Interviewer: One glutamine stands out on this target, a polar residue on a helix that several binder side chains crowd around. The target is a (2Fe-2S) ferredoxin domain-containing protein from Chloroflexota, and the binder is a nanobody. Structures and verdicts here are all calculated, and no experiment stands behind them.
Target sequence: MSQYEKHVFVCTHGPYCWYDGDVDAIFSTLKRLVSRNGLKDRIRVNRSGCLNQCGHGPMVVIYPEAVWYHLVQVDDVEEIFQAHLLNGQVVERLRYNSPPGNNKTTGHYPSPVHRMKQMEQQLDQERQAARDALRAEIASDAAPTADPPTSPLDA
Starting nanobody: QVQLQESGGGLVQPGGSLRLSCAASGSTSDILLMGWYRQVPGKERELVATIYSDDSTFFADSARGRFTISRGNAKNTVYLQMNNLKPEDTAVYYCWSFDRRNIGQGTWGQGTQVTVSS

Predicted structure:
């Protein structure tokens, strides 16, 4: 039993998908169409992190049918909504038929996009270090206290 | 409990025009969206154009700029005006309606053949 009749994931993770299309507008337009039609309790639209298909985006993925769409632009969203989400008809011109797994192809992006990716990676490393420090602090606070040493004056 | 009946199909030369009609009957008060799909033999049905109950419209890329969709005075009839028809527009055209209670199942008409041929 599924929490929703359909689950839609829009990859809004950049920077490559941000360069390929207006992923925020794709996401917000799809949410607006669901809301306009009174379907928020039956169709869930979520942002996703990277789906490892960089170079082929923007990506929109719909379950339970397990249909992945590629090269999606804002002007394609209403067709996906009406045909697929309302009527179960896959929009074949946008259907992604790549091999399973990771299909990143990022050699064609301009240098500023790659620099933005490197900056994102550095920020992620800093965030991980901060989380590790917090986890260590929490673990230290939970450790059993050792018995205090016997005072030399008590002997 | 909604029935849809298409009419207006036929044979037309390239560059010509046709007007398709779809009449809805039965429990029509809750229809949110009506419109048209088409099917070329051996392919899946594809969206052509739709009109919401508030008269806002949507067109697939292949129809945009050449087709218009409108609602009749009785509100239960939808028209697809197809201009500058091309051989690739040859298909069976199906009227379709959506009620929020029937996600993924809408109501289909019987279809009307459109043939664009010299």
């Amino acid at each position: 039993m599924s929490q929703y009749e359909k689950h839609v994931f829009v990859c809004t993770h950049g920077p490559y998908c941000w360069y390929d299309g207006d992923v925020d507008a794709i996401f917000s337009t799809l949410k607006r169409l669901v809301s306009r039609n009174g379907l928020k309790d039956r169709i869930r639209v979520n942002r996703s992190g990277c789906l490892n298909q960089c170079g082929h985006g923007p990506m929109v993925v719909i379950y339970p049918e397990a249909v992945w769409y590629h090269l999606v632009q804002v002007d394609d969203v209403e067709e996906i909504f009406q045909a697929h989400l309302l009527n179960g008809q896959v929009v074949e011109r946008l259907r992604y038929n790549s091999p399973p797994g990771n299909n990143k192809t990022t050699g064609h992006y301009p240098s500023p996009v790659h620099r933005m990716k490197q900056m994102e990676q550095q920020l992620d490393q800093e965030r991980q270090a901060a989380r590790d420090a917090l986890r260590a602090e929490i673990a230290s606070d939970a450790a059993p206290t050792a018995d205090p040493p016997t005072s030399p004056l008590d002997a | 409990q909604v029935q849809l009946q298409e009419s207006g199909g036929g044979l037309v030369q390239p560059g010509g025009s046709l007007r398709l009609s779809c009449a809805a009957s039965g429990s029509t008060s809750d229809i949110l969206l009506m419109g048209w799909y088409r099917q070329v033999p051996g392919k899946e049905r594809e969206l052509v154009a739709t009109i919401y109950s508030d008269d806002s419209t949507f067109f697939a890329d292949s129809a945009r700029g050449r087709f218009t969709i409108s609602r009749g005075n009785a509100k239960n009839t939808v028209y697809l005006q197809m201009n500058n028809l091309k051989p690739e527009d040859t298909a069976v055209y199906y009227c379709w309606s959506f009620d929020r209670r029937n996600i993924g199942q809408g109501t289909w008409g019987q279809g009307t053949q459109v043939t664009v041929s010299s």
Numbering runs straight along each chain, not by an antibody scheme. What surrounds that glutamine?

Designer: It is the target's Gln82. In the starting model, the binder's Leu33, Thr50 and Phe58 all meet it, and Thr50 also hydrogen-bonds to it. Nearby, the target offers acidic Glu78 and Glu79, basic Arg36 and Arg42, and a greasy patch around Leu39 and Leu86. The binder's third loop covers that patch.

Interviewer: The first mutant is F98W, in that third loop. What does the old residue do?

Designer: Phe98 rests against the target's Leu86. Swapping it alone brings a large predicted loss, so the starting design remains the baseline. The model finds no reliable placement for Trp98. Tryptophan is bulkier, and perhaps the loop cannot absorb it without other adjustments.

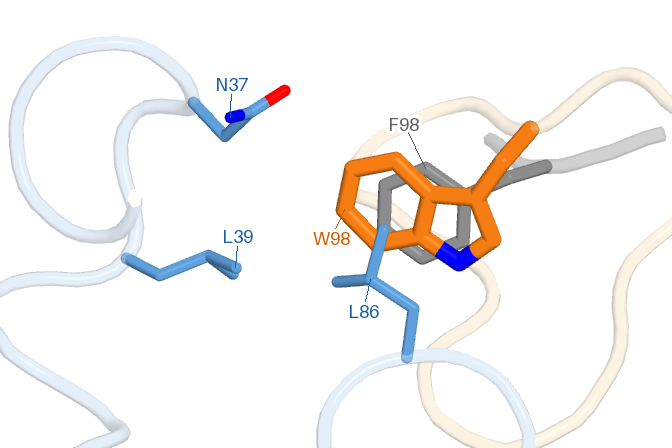
F98W in close-up, with the old side chain gray, the new one orange and the target's Asn37, Leu39 and Leu86 blue. In every panel, a dashed line is a polar contact in that particular model; some don't hold up in repeat predictions, and the text doesn't count them.

Interviewer: Next is S56T/F98W/I103L, which has the same tryptophan with two companions.

Designer: Ser56 hydrogen-bonds to the target's Arg36, Phe98 meets Leu86, and Ile103 sits against Leu39 and Arg42. Together the edits give a predicted gain, and all three enter the baseline. Thr56 keeps its hydrogen bond and adds contact with Arg36, Trp98 spans Leu39 and Leu86, and Leu103 reaches Glu5, Leu39, Arg42, Ile43 and Leu86. Broader nonpolar contact probably helps, though the credit can't be divided. Trp98 alone clearly isn't enough.

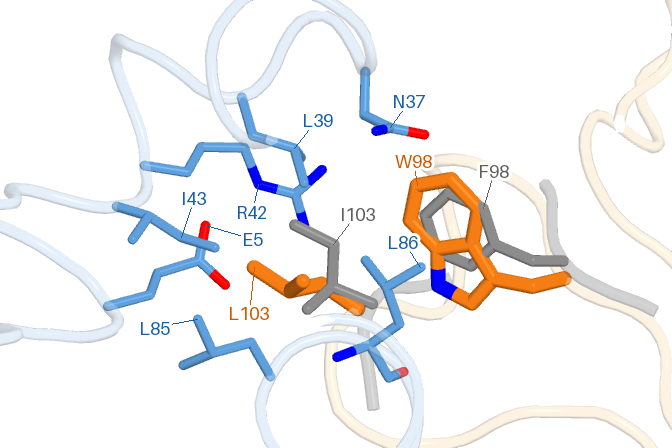
I103L and F98W beside the target's Leu39, Arg42, Ile43 and Leu86.

Interviewer: Now F58H, in the second loop.

Designer: Phe58 lies against the target's Glu78, Glu79 and Gln82. Histidine there is a predicted loss, and the baseline stands. The binder takes up a different pose, in which His58 contacts and hydrogen-bonds to Arg115. A smaller, more polar ring may hold the original site less well.

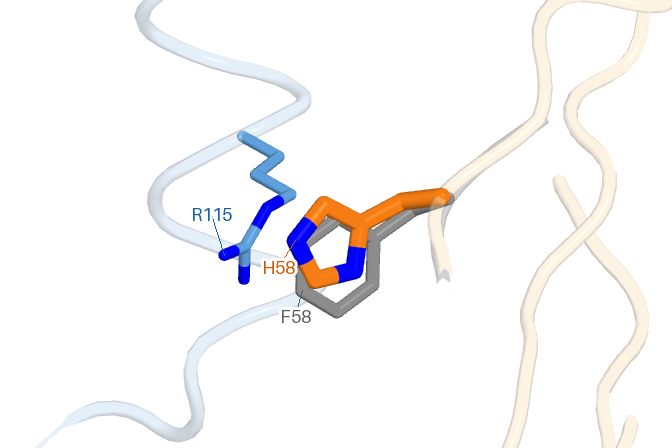
F58H near the target's Arg115, with the old binder laid onto the new pose.

Interviewer: What about F58M/L103F?

Designer: Phe58 has the contacts just described, and Leu103 fills the patch from Glu5 to Leu86. The pair costs a large predicted loss, so neither edit is kept. Neither new side chain gets a dependable position. Both replacements are still nonpolar, so greasiness alone doesn't seem to be sufficient, but the two effects can't be separated.

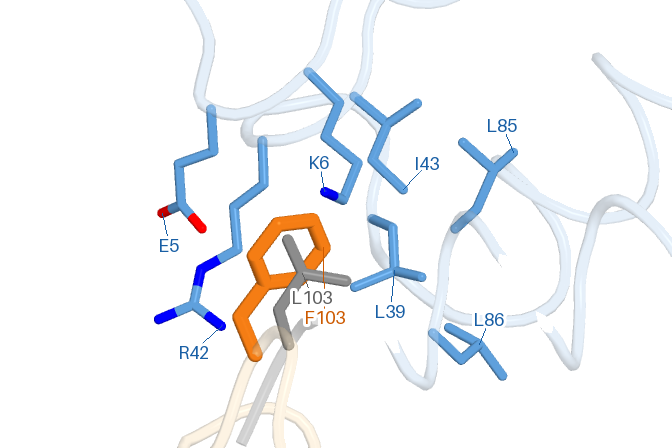
L103F beside the target's Leu39, Arg42, Ile43 and Leu86.

Interviewer: L32N/Q105R touches the first and third loops.

Designer: Leu32 has no lasting contact with the target, while Gln105 pairs with Leu86 backbone to backbone. This mutant shows a predicted gain, and both edits join the baseline. Asn32 only grazes the target's Asn37, and Arg105 keeps the same backbone pairing. These contacts don't explain the improvement.

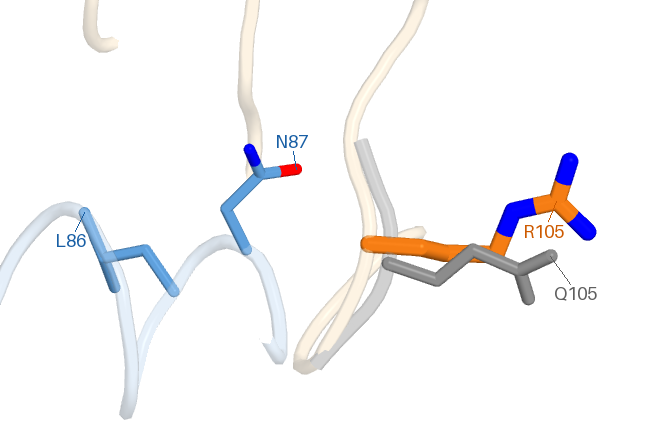
Q105R beside the target's Leu86 and Asn87.

Interviewer: Back to the glutamine, with T50L.

Designer: Thr50 touches Gln82 and hydrogen-bonds to it. Leucine brings a large predicted loss, and the baseline is unchanged. The model can't place Leu50 with confidence. Its side chain cannot hydrogen-bond, which plausibly leaves the polar glutamine unsatisfied.

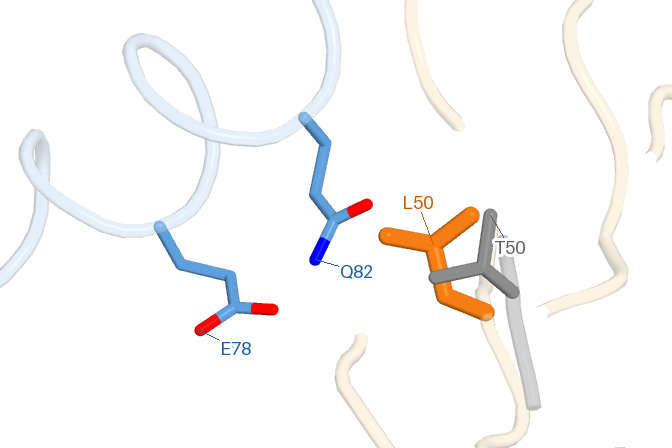
T50L beside the target's Glu78 and Gln82.

Interviewer: Then three edits at once: L33S/Y52W/F58Y.

Designer: Leu33 touches Gln82, Tyr52 contacts Arg36 and hydrogen-bonds to Glu78, and Phe58 covers Glu78, Glu79 and Gln82. The predicted loss is large, and the baseline holds. None of the three replacements settles reliably. Serine gives up nonpolar bulk at 33, but the result can't be pinned on any one edit.

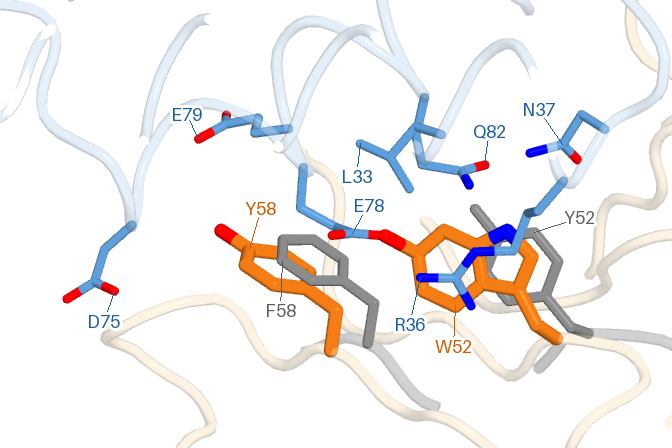
Y52W and F58Y beside the target's Arg36, Glu78, Glu79 and Gln82.

Interviewer: F58P returns to the second loop on its own.

Designer: Phe58 still spans Glu78, Glu79 and Gln82. Proline gives a predicted loss, so phenylalanine stays. Pro58 reaches only Glu78. The binder's Phe59 picks up Glu79, while Thr56 loses its contact with Arg36. Proline's smaller, non-aromatic side chain likely covers less of this surface.

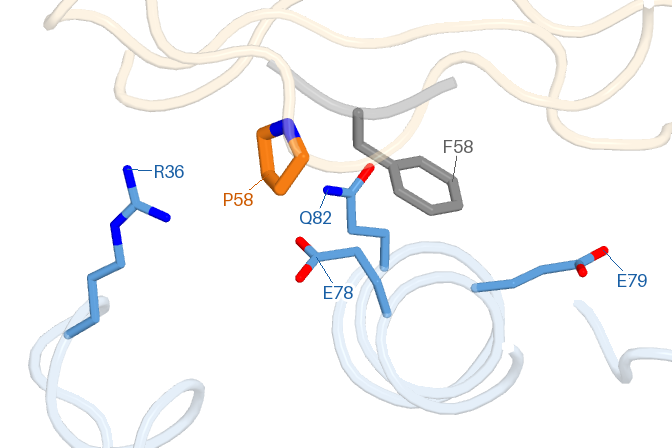
F58P beside the target's Arg36, Glu78, Glu79 and Gln82.

Interviewer: T50N keeps a polar side chain opposite Gln82. Does that matter?

Designer: The threonine's contact and hydrogen bond are the reference. Asparagine still takes a large predicted loss and is dropped. Yet Asn50 makes the same listed contacts with Gln82, so they don't account for the result.

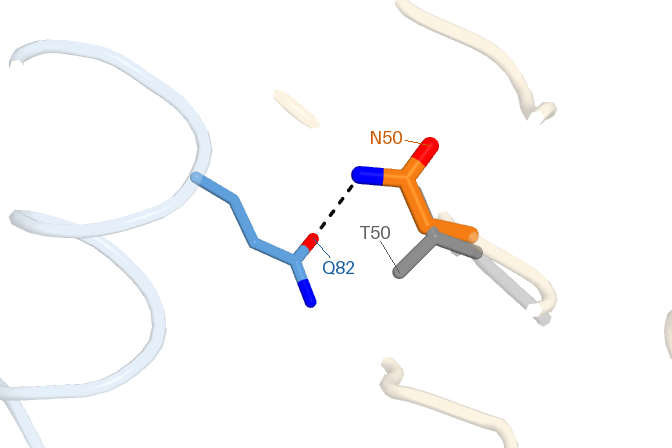
T50N beside the target's Gln82.

Interviewer: L33G/G104R trims one position and enlarges another.

Designer: Leu33 touches Gln82, and Gly104 pairs through its backbone with the target's Leu86 and Gly88. The outcome is a large predicted loss, with no change to the baseline. Neither new residue finds a trustworthy position. A long, charged side chain may not suit such a close backbone pairing, although losing Leu33 could matter as well.

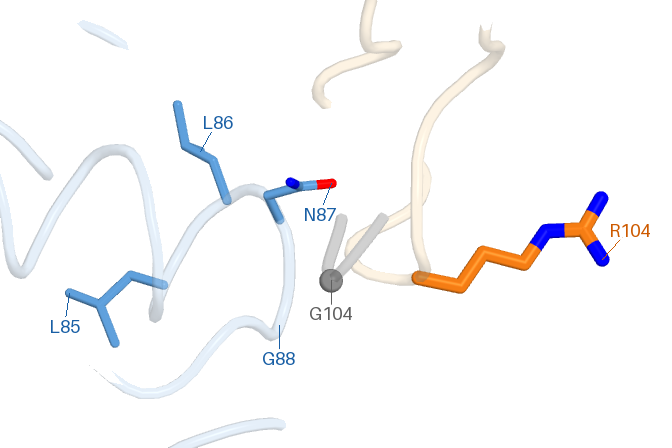
G104R beside the target's Leu85, Leu86, Asn87 and Gly88.

Interviewer: F58E/G104M puts an acid at 58 and a larger nonpolar residue at 104.

Designer: Phe58 covers the two glutamates and Gln82, and Gly104 makes its backbone pairing. The mutant suffers a large predicted loss and goes no further. The pose changes, with Glu58 hydrogen-bonding to the target's Ser111 and Met104 touching Glu120. An acid facing Glu78 and Glu79 would be expected to repel them, but the effect of G104M isn't isolated.

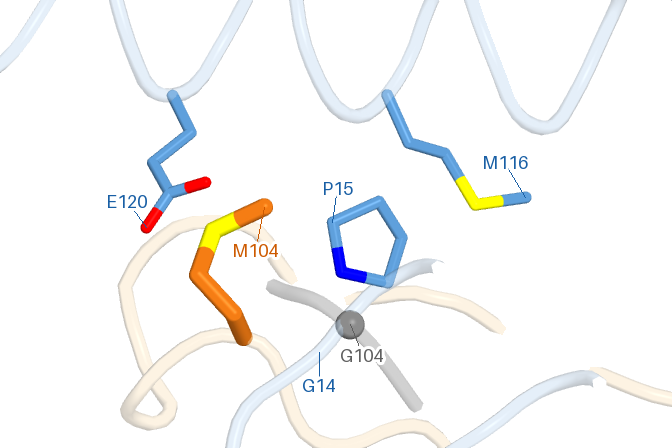
G104M near the target's Met116 and Glu120, with the old binder laid onto the new pose.

Interviewer: R105Q restores the starting residue at 105 while leaving Asn32 in place.

Designer: Arg105 pairs with Leu86 through its backbone. There is essentially no predicted change, and the baseline keeps arginine. Gln105 makes the same pairing, though Leu103 loses its contact with Glu5. Since the backbone does the work, the side chain seems to matter little. That leaves L32N as the likelier source of the earlier gain.

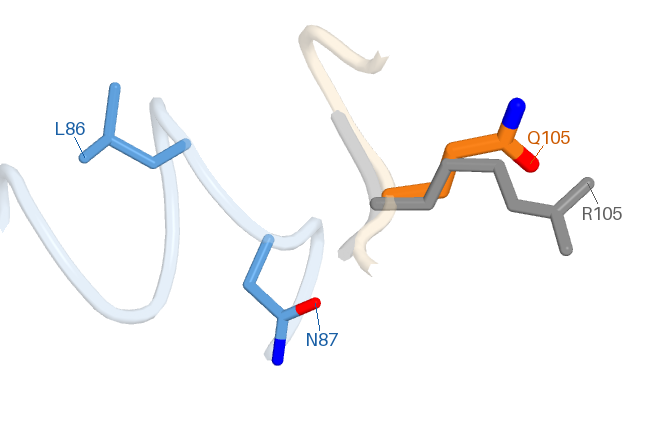
R105Q beside the target's Leu86 and Asn87.

Interviewer: Now L33I/T56S/G106I.

Designer: Leu33 touches Gln82, Thr56 contacts and hydrogen-bonds to Arg36, and the backbone of Gly106 hydrogen-bonds to Asn87. Together the edits bring a large predicted loss, and the baseline survives. The binder shifts: Ile33 meets Met116 and Met119, Ser56 hydrogen-bonds to Arg115, and Ile106 meets Trp18 and Met116. Asp54 also loses its salt bridge with Arg36. Added bulk at 106 may contribute, but the edits aren't separable.

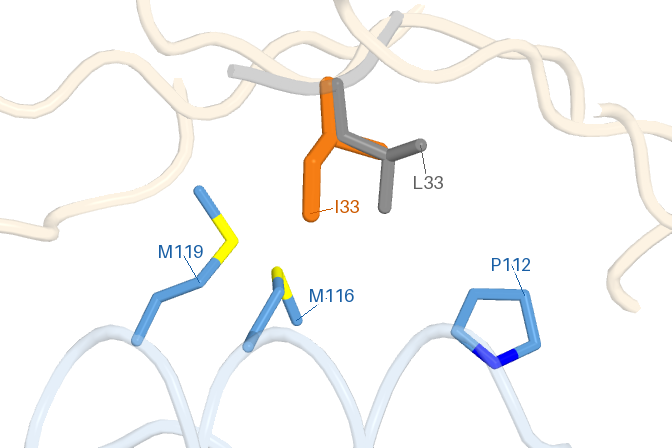
L33I near the target's Met116 and Met119, with the old binder laid onto the new pose.

Interviewer: W96S removes a large aromatic residue from the third loop.

Designer: Trp96 lies against Leu86 and Asn87 and hydrogen-bonds to Asn87. Serine gives a predicted gain and enters the baseline. Ser96 makes only slight contact with Asn87, but the binder's Tyr37 now reaches Ala83 and Gln89, and Glu44 reaches Glu92. Some contacts with Glu79 and Arg36 disappear. Perhaps the smaller side chain makes room for that rearrangement.

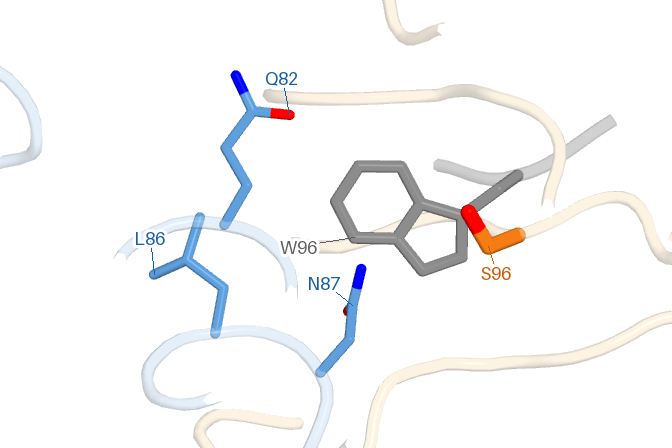
W96S beside the target's Gln82, Leu86 and Asn87.

Interviewer: And T50S/G106L?

Designer: Thr50 contacts and hydrogen-bonds to Gln82, while Gly106 lightly brushes Leu86 and Asn87. The pair takes a large predicted loss, so the baseline stays put. Ser50 keeps the hydrogen bond but not the wider contact, and Leu106 presses on Asn87. Tyr37 loses Ala83, Asn87 and Gln89. Leucine's bulk may disturb that region, though Ser50 could share the blame.

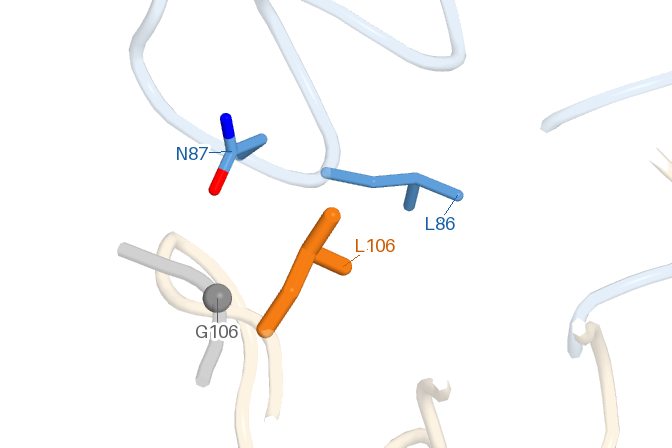
G106L beside the target's Leu86 and Asn87.

Interviewer: Which design finishes as the overall best?

Designer: The W96S mutant, which also carries L32N, S56T, F98W, I103L and Q105R. It shows a large predicted gain over the start, with a confidently modelled interface.
Final nanobody: QVQLQESGGGLVQPGGSLRLSCAASGSTSDINLMGWYRQVPGKERELVATIYSDDTTFFADSARGRFTISRGNAKNTVYLQMNNLKPEDTAVYYCSSWDRRNLGRGTWGQGTQVTVSS

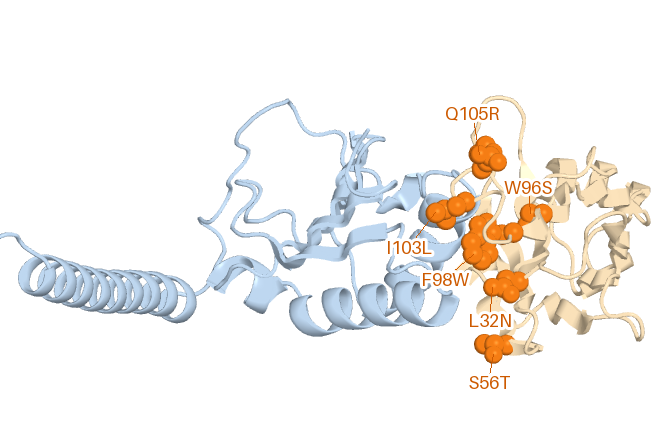
The whole final complex, with the target pale blue, the binder pale orange and the side chains that differ from the start as orange spheres.

Interviewer: So what does this target want from a binder?

Designer: Beside Gln82, the predictions favor threonine at 50: leucine and asparagine each fail alone, and serine fails alongside G106L. They favor phenylalanine at 58, against Glu78, Glu79 and Gln82. Histidine and proline lose on their own, while methionine, tyrosine and glutamate appear only in losing combinations. Leucine at 33 looks worth keeping, though its replacements are never tested alone.

Over Leu39 and Leu86, the favored pair is Trp98 with Leu103, in a background that also has Thr56. Arg100 adds a modelled salt bridge to Asp41. Near Asn87, small Ser96 is preferred to tryptophan, with Tyr37 taking up contacts there. Position 105 tolerates glutamine or arginine.

The predictions advise against larger side chains at Gly104 and Gly106, with the caution that every such edit has a companion. They also show that keeping a contact isn't enough: Asn50 keeps both of threonine's and still loses.